# Shaping a minibinder against a Bacteroidota TPR protein

The target is a tetratricopeptide repeat-containing protein from Bacteroidota, possibly one domain of a longer chain. Its binding site spans several helices and nearby loops, mixing aromatic and aliphatic side chains with acidic ones.

Target sequence: MNWKEQLLKFEQNKNWKSAFDLLQTIISKESSNLDAYLSMNYLLMNVLVEENYDADEGEFYASMLKKYFVESYEIFSQVPEYLFFIGKIACMSEWYVDLKIEEAQNLIRRAHHLDPKNFLYEWAAYSDLNMGDSINVEGVTDYSKKALRDTAVLEQLRTKGSLGKYLENALTYWASGGVPQ

The starting design was a helical minibinder of 67 residues: MEQKYHNAARKIMRDVGLDPDDPAAVEKLARAVERFAEANSGIPFLLFLDLIRQRGVTREDVERVIA

Backbone model:
């Protein structure tokens, strides 16, 4: 079983410490593993946002999120794929990594600037729009429908484990017109 | 109430420039977040939170909830 499959099993069982330890091991053996760094940043953000933890666990997860964000940024700050995915994570966790929301959103825009042919990164055009305005909802709806039909987009998302599933769910929501069910 | 609703409330308070360490305000906002999340239970919670930010919740909106 590869580490991505094992990680998913730990996440499904809410075994957050084992998920963290697995990723830490992968990163220590492969310090330039972009997917492992993205998975670590996503795991830590998701736990801090969605899960129960005591104060010591919360301090631990927060300090680790800052650490792995800084490490990954030092390595990948000019890599469009890193910038897109880390920007999507940072928009939910920017204060943990000492960013303003605008700085996190700018990471997504930089990905599109550096790789303008990747249709996934065109999501940058919608990242900072106010979706209370129906014109903006129409725009992201049209984009999301196209993205969900684009094989290259789906293949890229599906290499990112839970982060990719989260983003595919977001596209599915907008493609349905942004209407809660 | 699950911890995630308090965590979300603290994030929203911070996002609009209010005190995320005000326990009474956080509790009131967390109850509102819980009610809205339950009304939107077809959406994963993390996505629901991202949508709150994208729909432009204002400081005034939050101040009305925590009054």
């Amino acid at each position: 079983m590869n580490w991505k499959e094992q990680l998913l099993k730990f996440e499904q069982n809410k075994n957050w410490k084992s998920a963290f330890d697995l990723l830490q091991t992968i990163i220590s053996k492969e310090s330039s593993n972009l997917d492992a760094y993205l998975s670590m940043n996503y795991l830590l953000m998701n736990v801090l946002v969605e899960e129960n933890y005591d104060a010591d666990e919360g301090e631990f997860y927060a300090s680790m999120l800052k650490k792995y964000f800084v490490e990954s940024y030092e390595i990948f700050s000019q890599v469009p794929e890193y910038l897109f995915f880390i920007g999507k994570i940072a928009c939910m966790s920017e204060w943990y990594v000492d960013l303003k929301i605008e700085e996190a959103q700018n990471l997504i825009r930089r990905a599109h600037h550096l790789d303008p042919k990747n249709f996934l990164y065109e999501w940058a055009a919608y990242s900072d729009l106010n979706m209370g305005d129906s014109i903006n909802v129409e725009g992201v709806t049209d984009y999301s429908k196209k993205a969900l039909r684009d094989t290259a987009v789906l293949e890229q998302l599906r290499t990112k484990g839970s982060l990719g599933k989260y983003l595919e769910n977001a596209l599915t929501y907008w493609a349905s017109g942004g209407v809660p069910q | 109430m699950e911890q995630k609703y308090h965590n979300a409330a603290r994030k929203i308070m911070r996002d609009v420039g209010l005190d995320p360490d005000d326990p009474a305000a956080v509790e009131k906002l967390a109850r509102a977040v819980e009610r809205f999340a339950e009304a939107n239970s077809g959406i994963p919670f993390l996505l629901f939170l991202d949508l709150i930010r994208q729909r432009g919740v204002t400081r005034e909106d939050v101040e009305r909830v925590i009054a």

Nothing was tested in an assay, so every structure and binding effect here is a model's prediction. Each variant was made from the baseline, the best design up to that point, and compared with it. All mutations were in the binder.

## 1. R53A

R53A was predicted to diminish binding. In the binder's third helix, R53 had packed against target I101, whereas alanine made no steady contact. Arginine's long hydrocarbon stem probably supplied useful reach. The baseline kept R53.

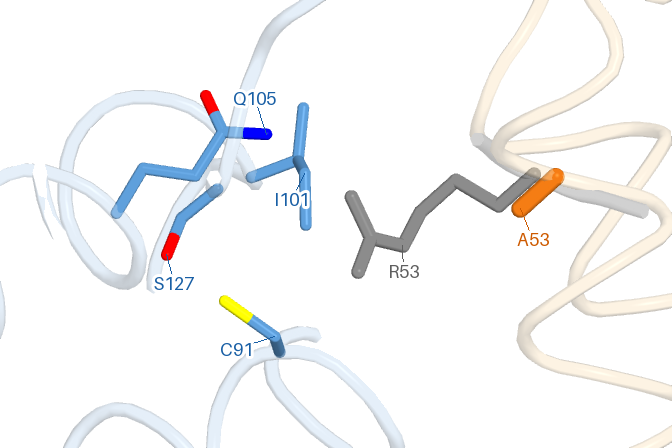
R53A beside target C91, I101 and S127, with the old side chain gray, the new one orange and target residues blue. These views use one predicted model apiece and draw its polar contacts as dashes; the description keeps to bonds found in a majority of the models.

## 2. F45R

Predicted binding diminished sharply with F45R, which was dropped. This third-helix phenylalanine had rested against target E50. Arginine kept that contact and added salt bridges to target E50 and E51, but binder N7 lost its hydrogen bond to target Y53. Exposed charge pairs must compete with water, and these apparently could not replace the ring.

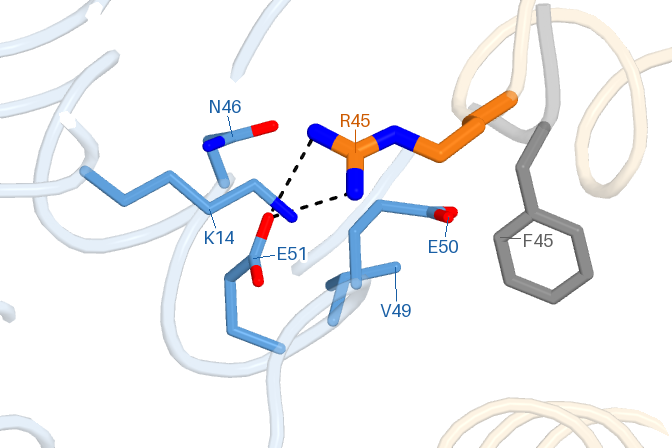
F45R with target N46, E50 and E51.

## 3. I43H

I43H was also predicted to diminish binding and was set aside. From the loop before the third helix, I43 had packed on target Y173 and P180. Histidine traded both for a hydrogen bond to the backbone of target Q181, and binder R53 lost touch with target I101. The polar ring seemed a poor match for this nonpolar patch.

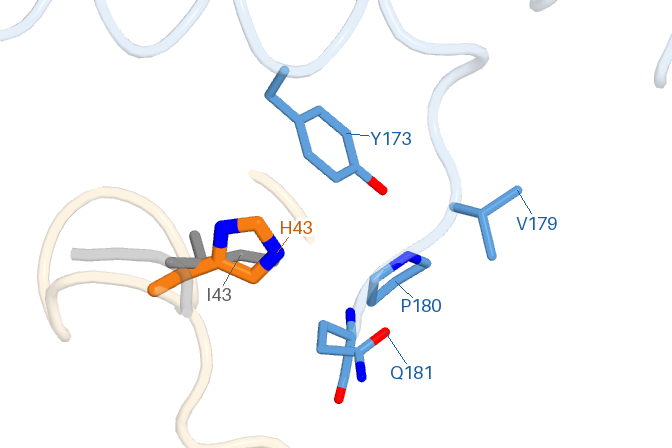
I43H with target Y173, P180 and Q181.

## 4. Q3K

In the first helix, Q3K diminished predicted binding, so glutamine stayed. Q3 had packed on target N52 and Y53 and hydrogen-bonded to the backbone of Y53. Lysine retained a backbone hydrogen bond to N52 and the packing on Y53 but lost the rest, suggesting that the amide suited this target loop better.

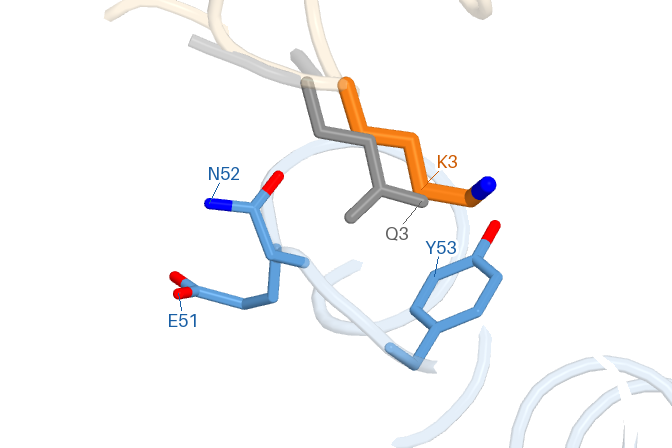
Q3K with target E51, N52 and Y53.

## 5. I43W

The model predicted that I43W would diminish binding, and it was discarded. Tryptophan preserved isoleucine's packing on target Y173 and P180 and also reached Q181. The contacts did not explain the loss, though alongside histidine it hinted that a compact aliphatic group fitted better than a ring.

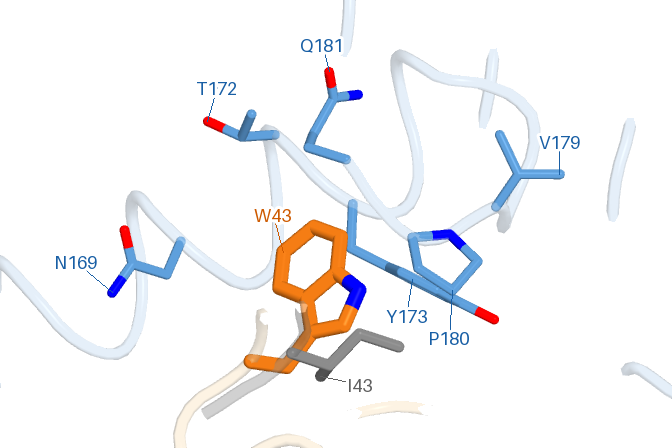
I43W with target Y173, P180 and Q181.

## 6. L46S

L46S greatly diminished predicted binding and was not kept. In the third helix, L46 had nestled among target Y42, M45, V49, E50, M92 and Y166. Serine preserved the backbone hydrogen bond to E50 and added one from its side chain, but packed only on Y166. It probably left a largely hydrophobic pocket unfilled.

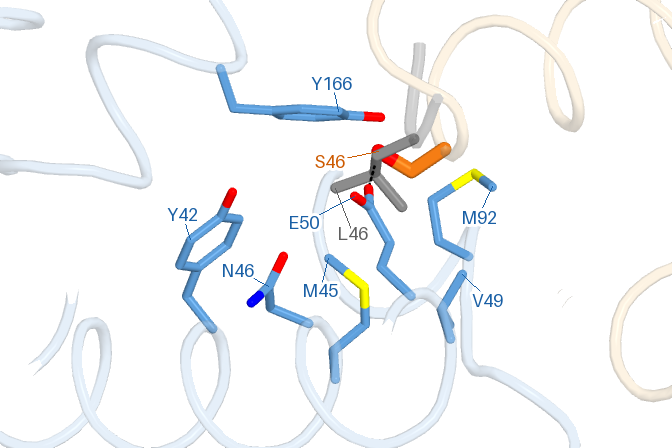
L46S with target Y42, M45, V49, E50, M92 and Y166.

## 7. L47F

With L47F, binding was predicted to diminish, so leucine remained. This third-helix residue had packed on target A170 and Y173, and phenylalanine extended that to Y166 and W174. The added contacts offered no explanation, although the rigid ring may have been harder to accommodate.

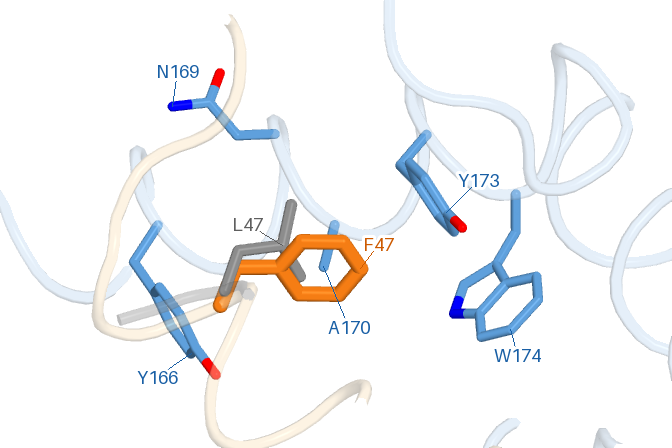
L47F with target Y166, A170, Y173 and W174.

## 8. Q3F

Q3F was predicted to diminish binding substantially and was rejected. Phenylalanine lay against target Y53 and D54, but the position's hydrogen bonds to target N52 and Y53 were gone. Binder I43 also lost its packing on target Y173. The steeper loss than with lysine suggested that polar contacts here helped seat the binder.

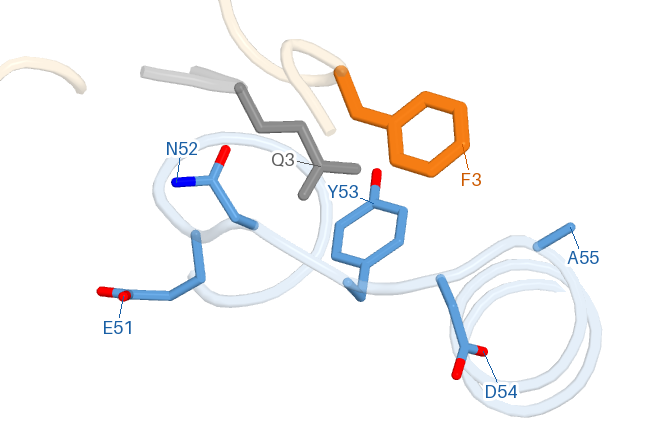
Q3F with target N52, Y53 and D54.

## 9. L46P

Predicted binding diminished steeply with L46P, leaving the baseline unchanged. Of leucine's packing partners, proline kept only target E50 and Y166. Having no backbone NH to donate, it also lost the hydrogen bond to E50. Binder Q54 gained hydrogen bonds to the backbone of target Y126 and S127, apparently too little to offset the vacated pocket.

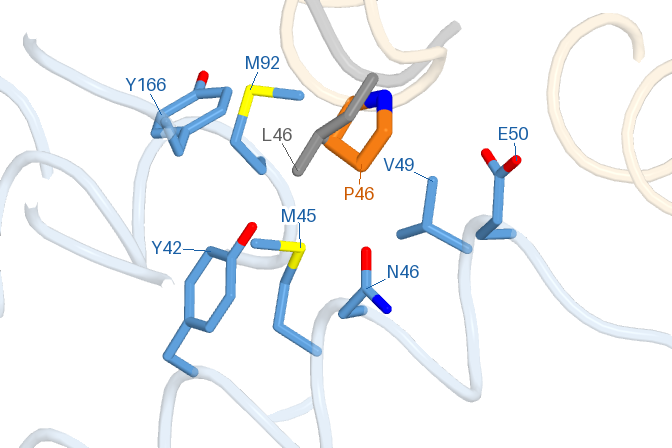
L46P with target Y42, M45, V49, E50, M92 and Y166.

## 10. R55A

R55A was predicted to boost binding and became the baseline. In the third helix, R55 had hydrogen-bonded to target Y173 and the backbone of G178, while alanine only grazed target N130. Neighboring binder Q54, however, gained hydrogen bonds to the backbone of target Y126, S127 and L129. Removing the bulky arginine may have let the helix settle against that loop.

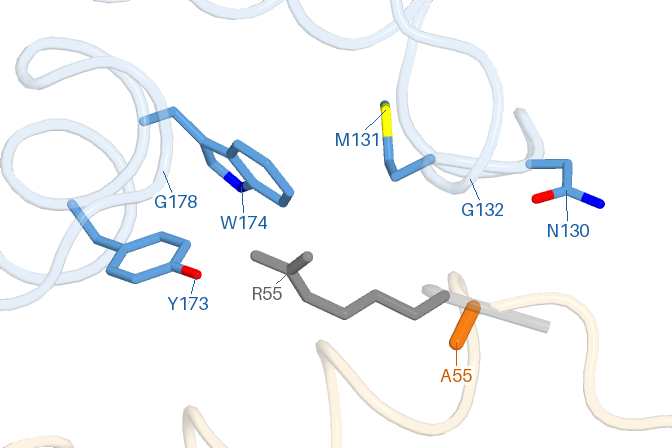
R55A with target N130, Y173 and G178.

## 11. F45R

On the baseline carrying R55A, F45R was predicted to diminish binding, less severely than before, and was dropped. Arginine packed on target E50, as phenylalanine had, and hydrogen-bonded to target N46. Meanwhile binder I43 lost target Y173, and binder L46 lost target M92. Contacts elsewhere suffered in both backgrounds, so the ring may have helped position the binder.

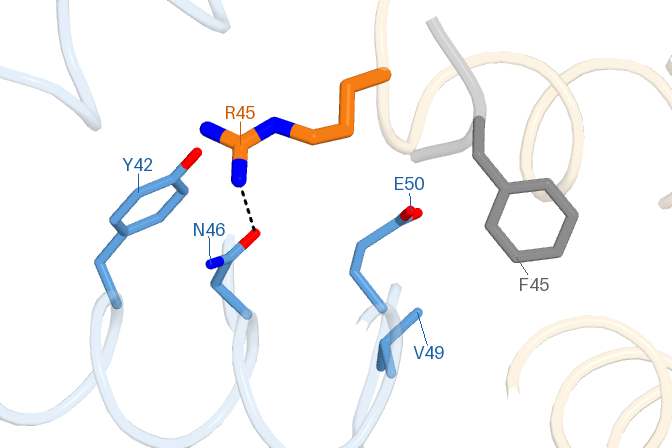
F45R with target N46, V49 and E50.

## 12. L46F

L46F diminished predicted binding by a wide margin, so leucine stayed. Phenylalanine kept the backbone hydrogen bond to target E50 and packed on Y42, E50 and Y166, but lost target M45, V49 and M92. Together with serine and proline, this implied that the pocket needed leucine's shape as well as its hydrophobicity.

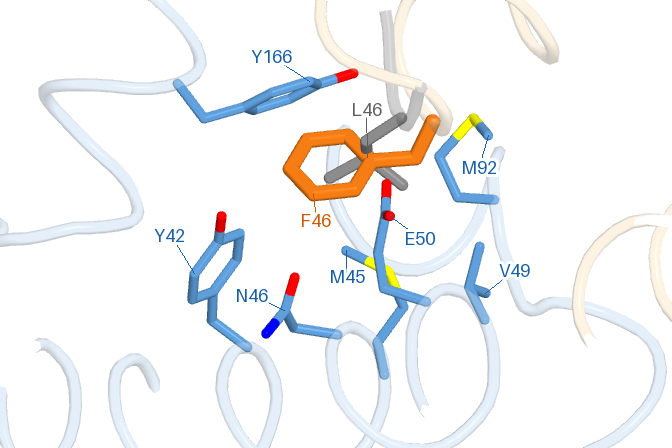
L46F with target Y42, M45, V49, M92 and Y166.

## 13. Q54D

The prediction for Q54D was diminished binding, and it went no further. Aspartate retained the packing and backbone pairing with target M131, but lost glutamine's hydrogen bonds to the backbone of target Y126, S127 and L129. It is shorter and ordinarily cannot donate to a carbonyl, a likely cause. Binder R53 also switched its hydrogen bond from the backbone of target S127 to that of C91.

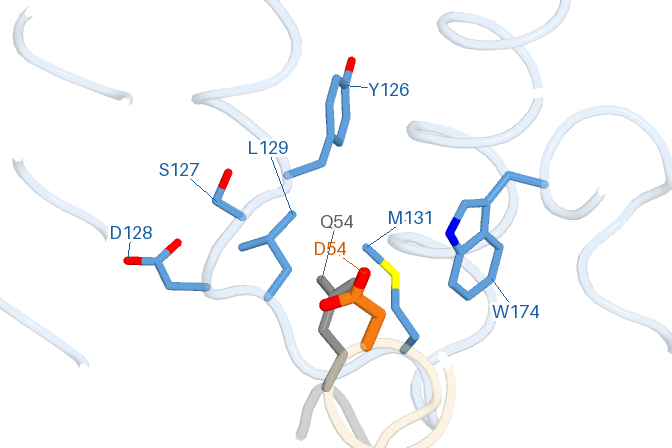
Q54D with target Y126, S127, L129 and M131.

## 14. F36L

F36L boosted predicted binding and joined R55A in the baseline. Neither phenylalanine nor leucine at this second-helix position touched the target steadily, so interface contacts did not explain the gain. A change in the binder's own packing was one possibility.

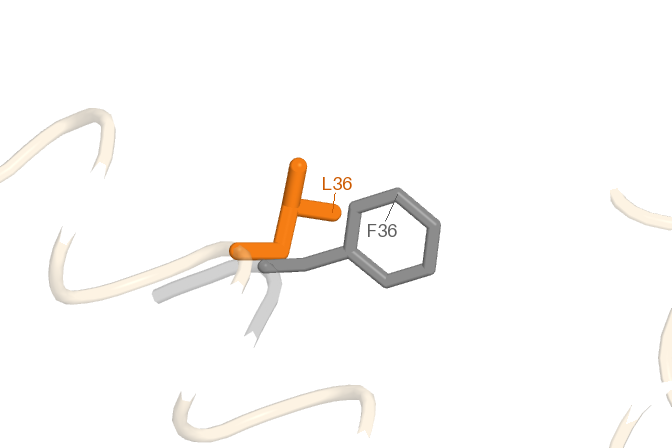
F36L, with no target residue close enough to be drawn.

## 15. D50E

D50E left predicted binding about the same and was not adopted. Both acidic side chains packed on target M92 from the third helix, although binder L46 lost its backbone hydrogen bond to target E50. The position seemed to tolerate the extra length without profiting from it.

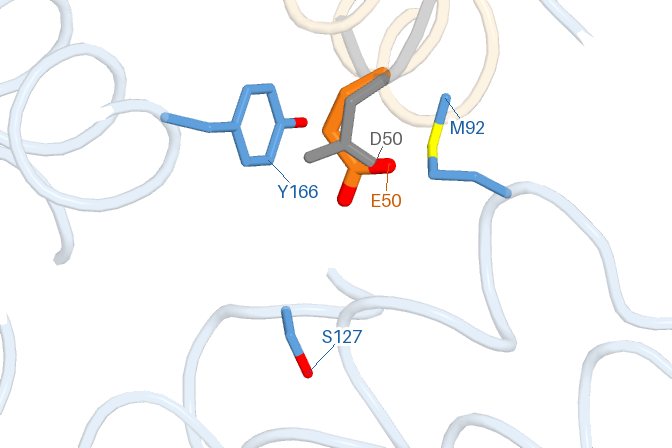
D50E with target M92, S127 and Y166.

## 16. K4R

Binding was predicted to hold steady with K4R, and the baseline kept lysine. Either residue packed against target E50 from the first helix. Both are long and positively charged, which probably made them interchangeable beside this glutamate.

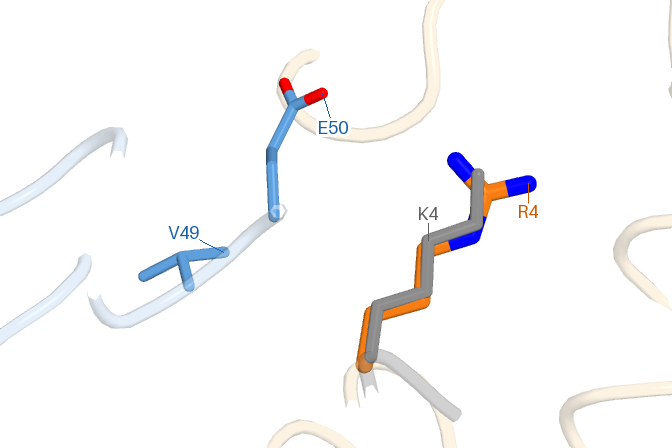
K4R with target V49 and E50.

## 17. Q54R

Q54R made little difference to predicted binding, so glutamine remained. Arginine preserved the contacts with target M131 and the hydrogen bonds to the backbone of Y126 and L129, while packing on S127 instead of bonding to it. Unlike aspartate, it offered reach and donor groups, which may explain the tolerance. Elsewhere, binder R53 replaced binder K11 in the salt bridge to target E94. Binder L46 lost its hydrogen bond to target E50, and binder D50 its packing on target M92.

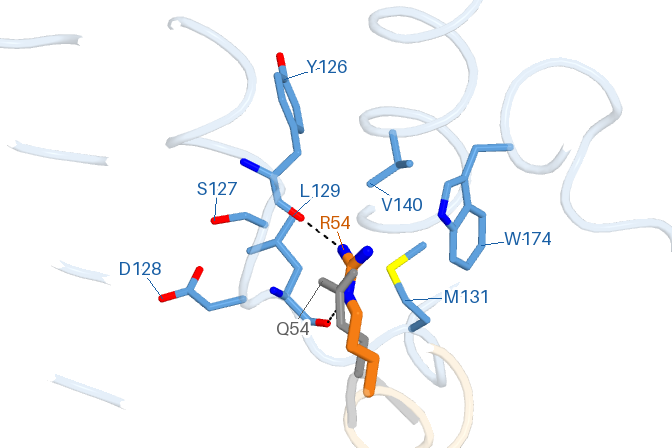
Q54R with target Y126, S127, L129 and M131.

## 18. P44V

P44V was predicted to diminish binding and was left out. In the loop before the third helix, proline had only brushed target N169, and valine merely brushed target E50. Such slight contacts explained little, but proline's rigidity may have helped hold the loop in shape.

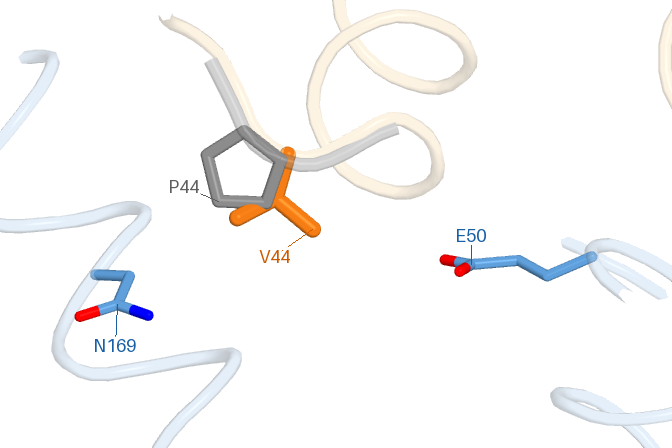
P44V with target E50 and N169.

## The final design

The best design was variant 14, carrying F36L/R55A. It was predicted to bind better than the starting design, with a confidently modelled interface.

Final sequence: MEQKYHNAARKIMRDVGLDPDDPAAVEKLARAVERLAEANSGIPFLLFLDLIRQAGVTREDVERVIA

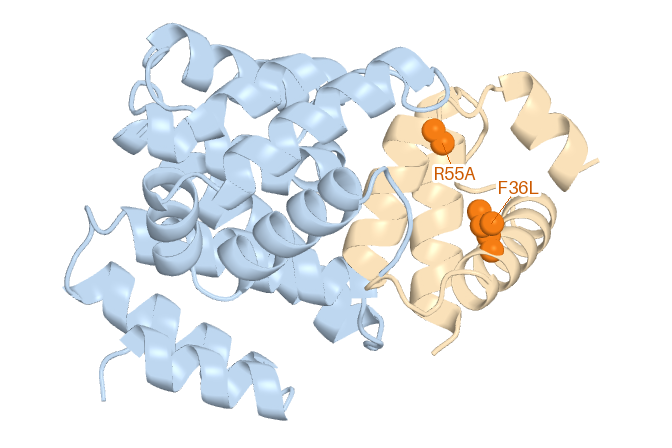
The final complex, with the target pale blue, the binder pale orange and the side chains of F36L/R55A as orange spheres.

## What this target wants from a binder

The predictions favored leucine at binder position 46, filling the pocket of target Y42, M45, V49, M92 and Y166. Around it, they preferred compact aliphatic residues at binder I43 and L47 against target Y173, phenylalanine at 45 and proline at 44.

Toward the edges, they favored binder Q3 against the target's N52 and Y53, and the reach of binder R53 toward target I101. Binder position 54 did best with a long hydrogen-bond donor, glutamine or arginine, facing the target backbone from Y126 to L129. Alanine was preferred to arginine at binder position 55, and leucine to phenylalanine at 36. Binder position 4 accepted lysine or arginine, and 50 took either acidic residue.

The changes to avoid, by these predictions, were serine or proline at binder position 46, aromatic rings at 3, 43, 46 or 47, lysine at 3, arginine at 45 and aspartate at 54. Extra contacts alone were a poor guide to predicted binding.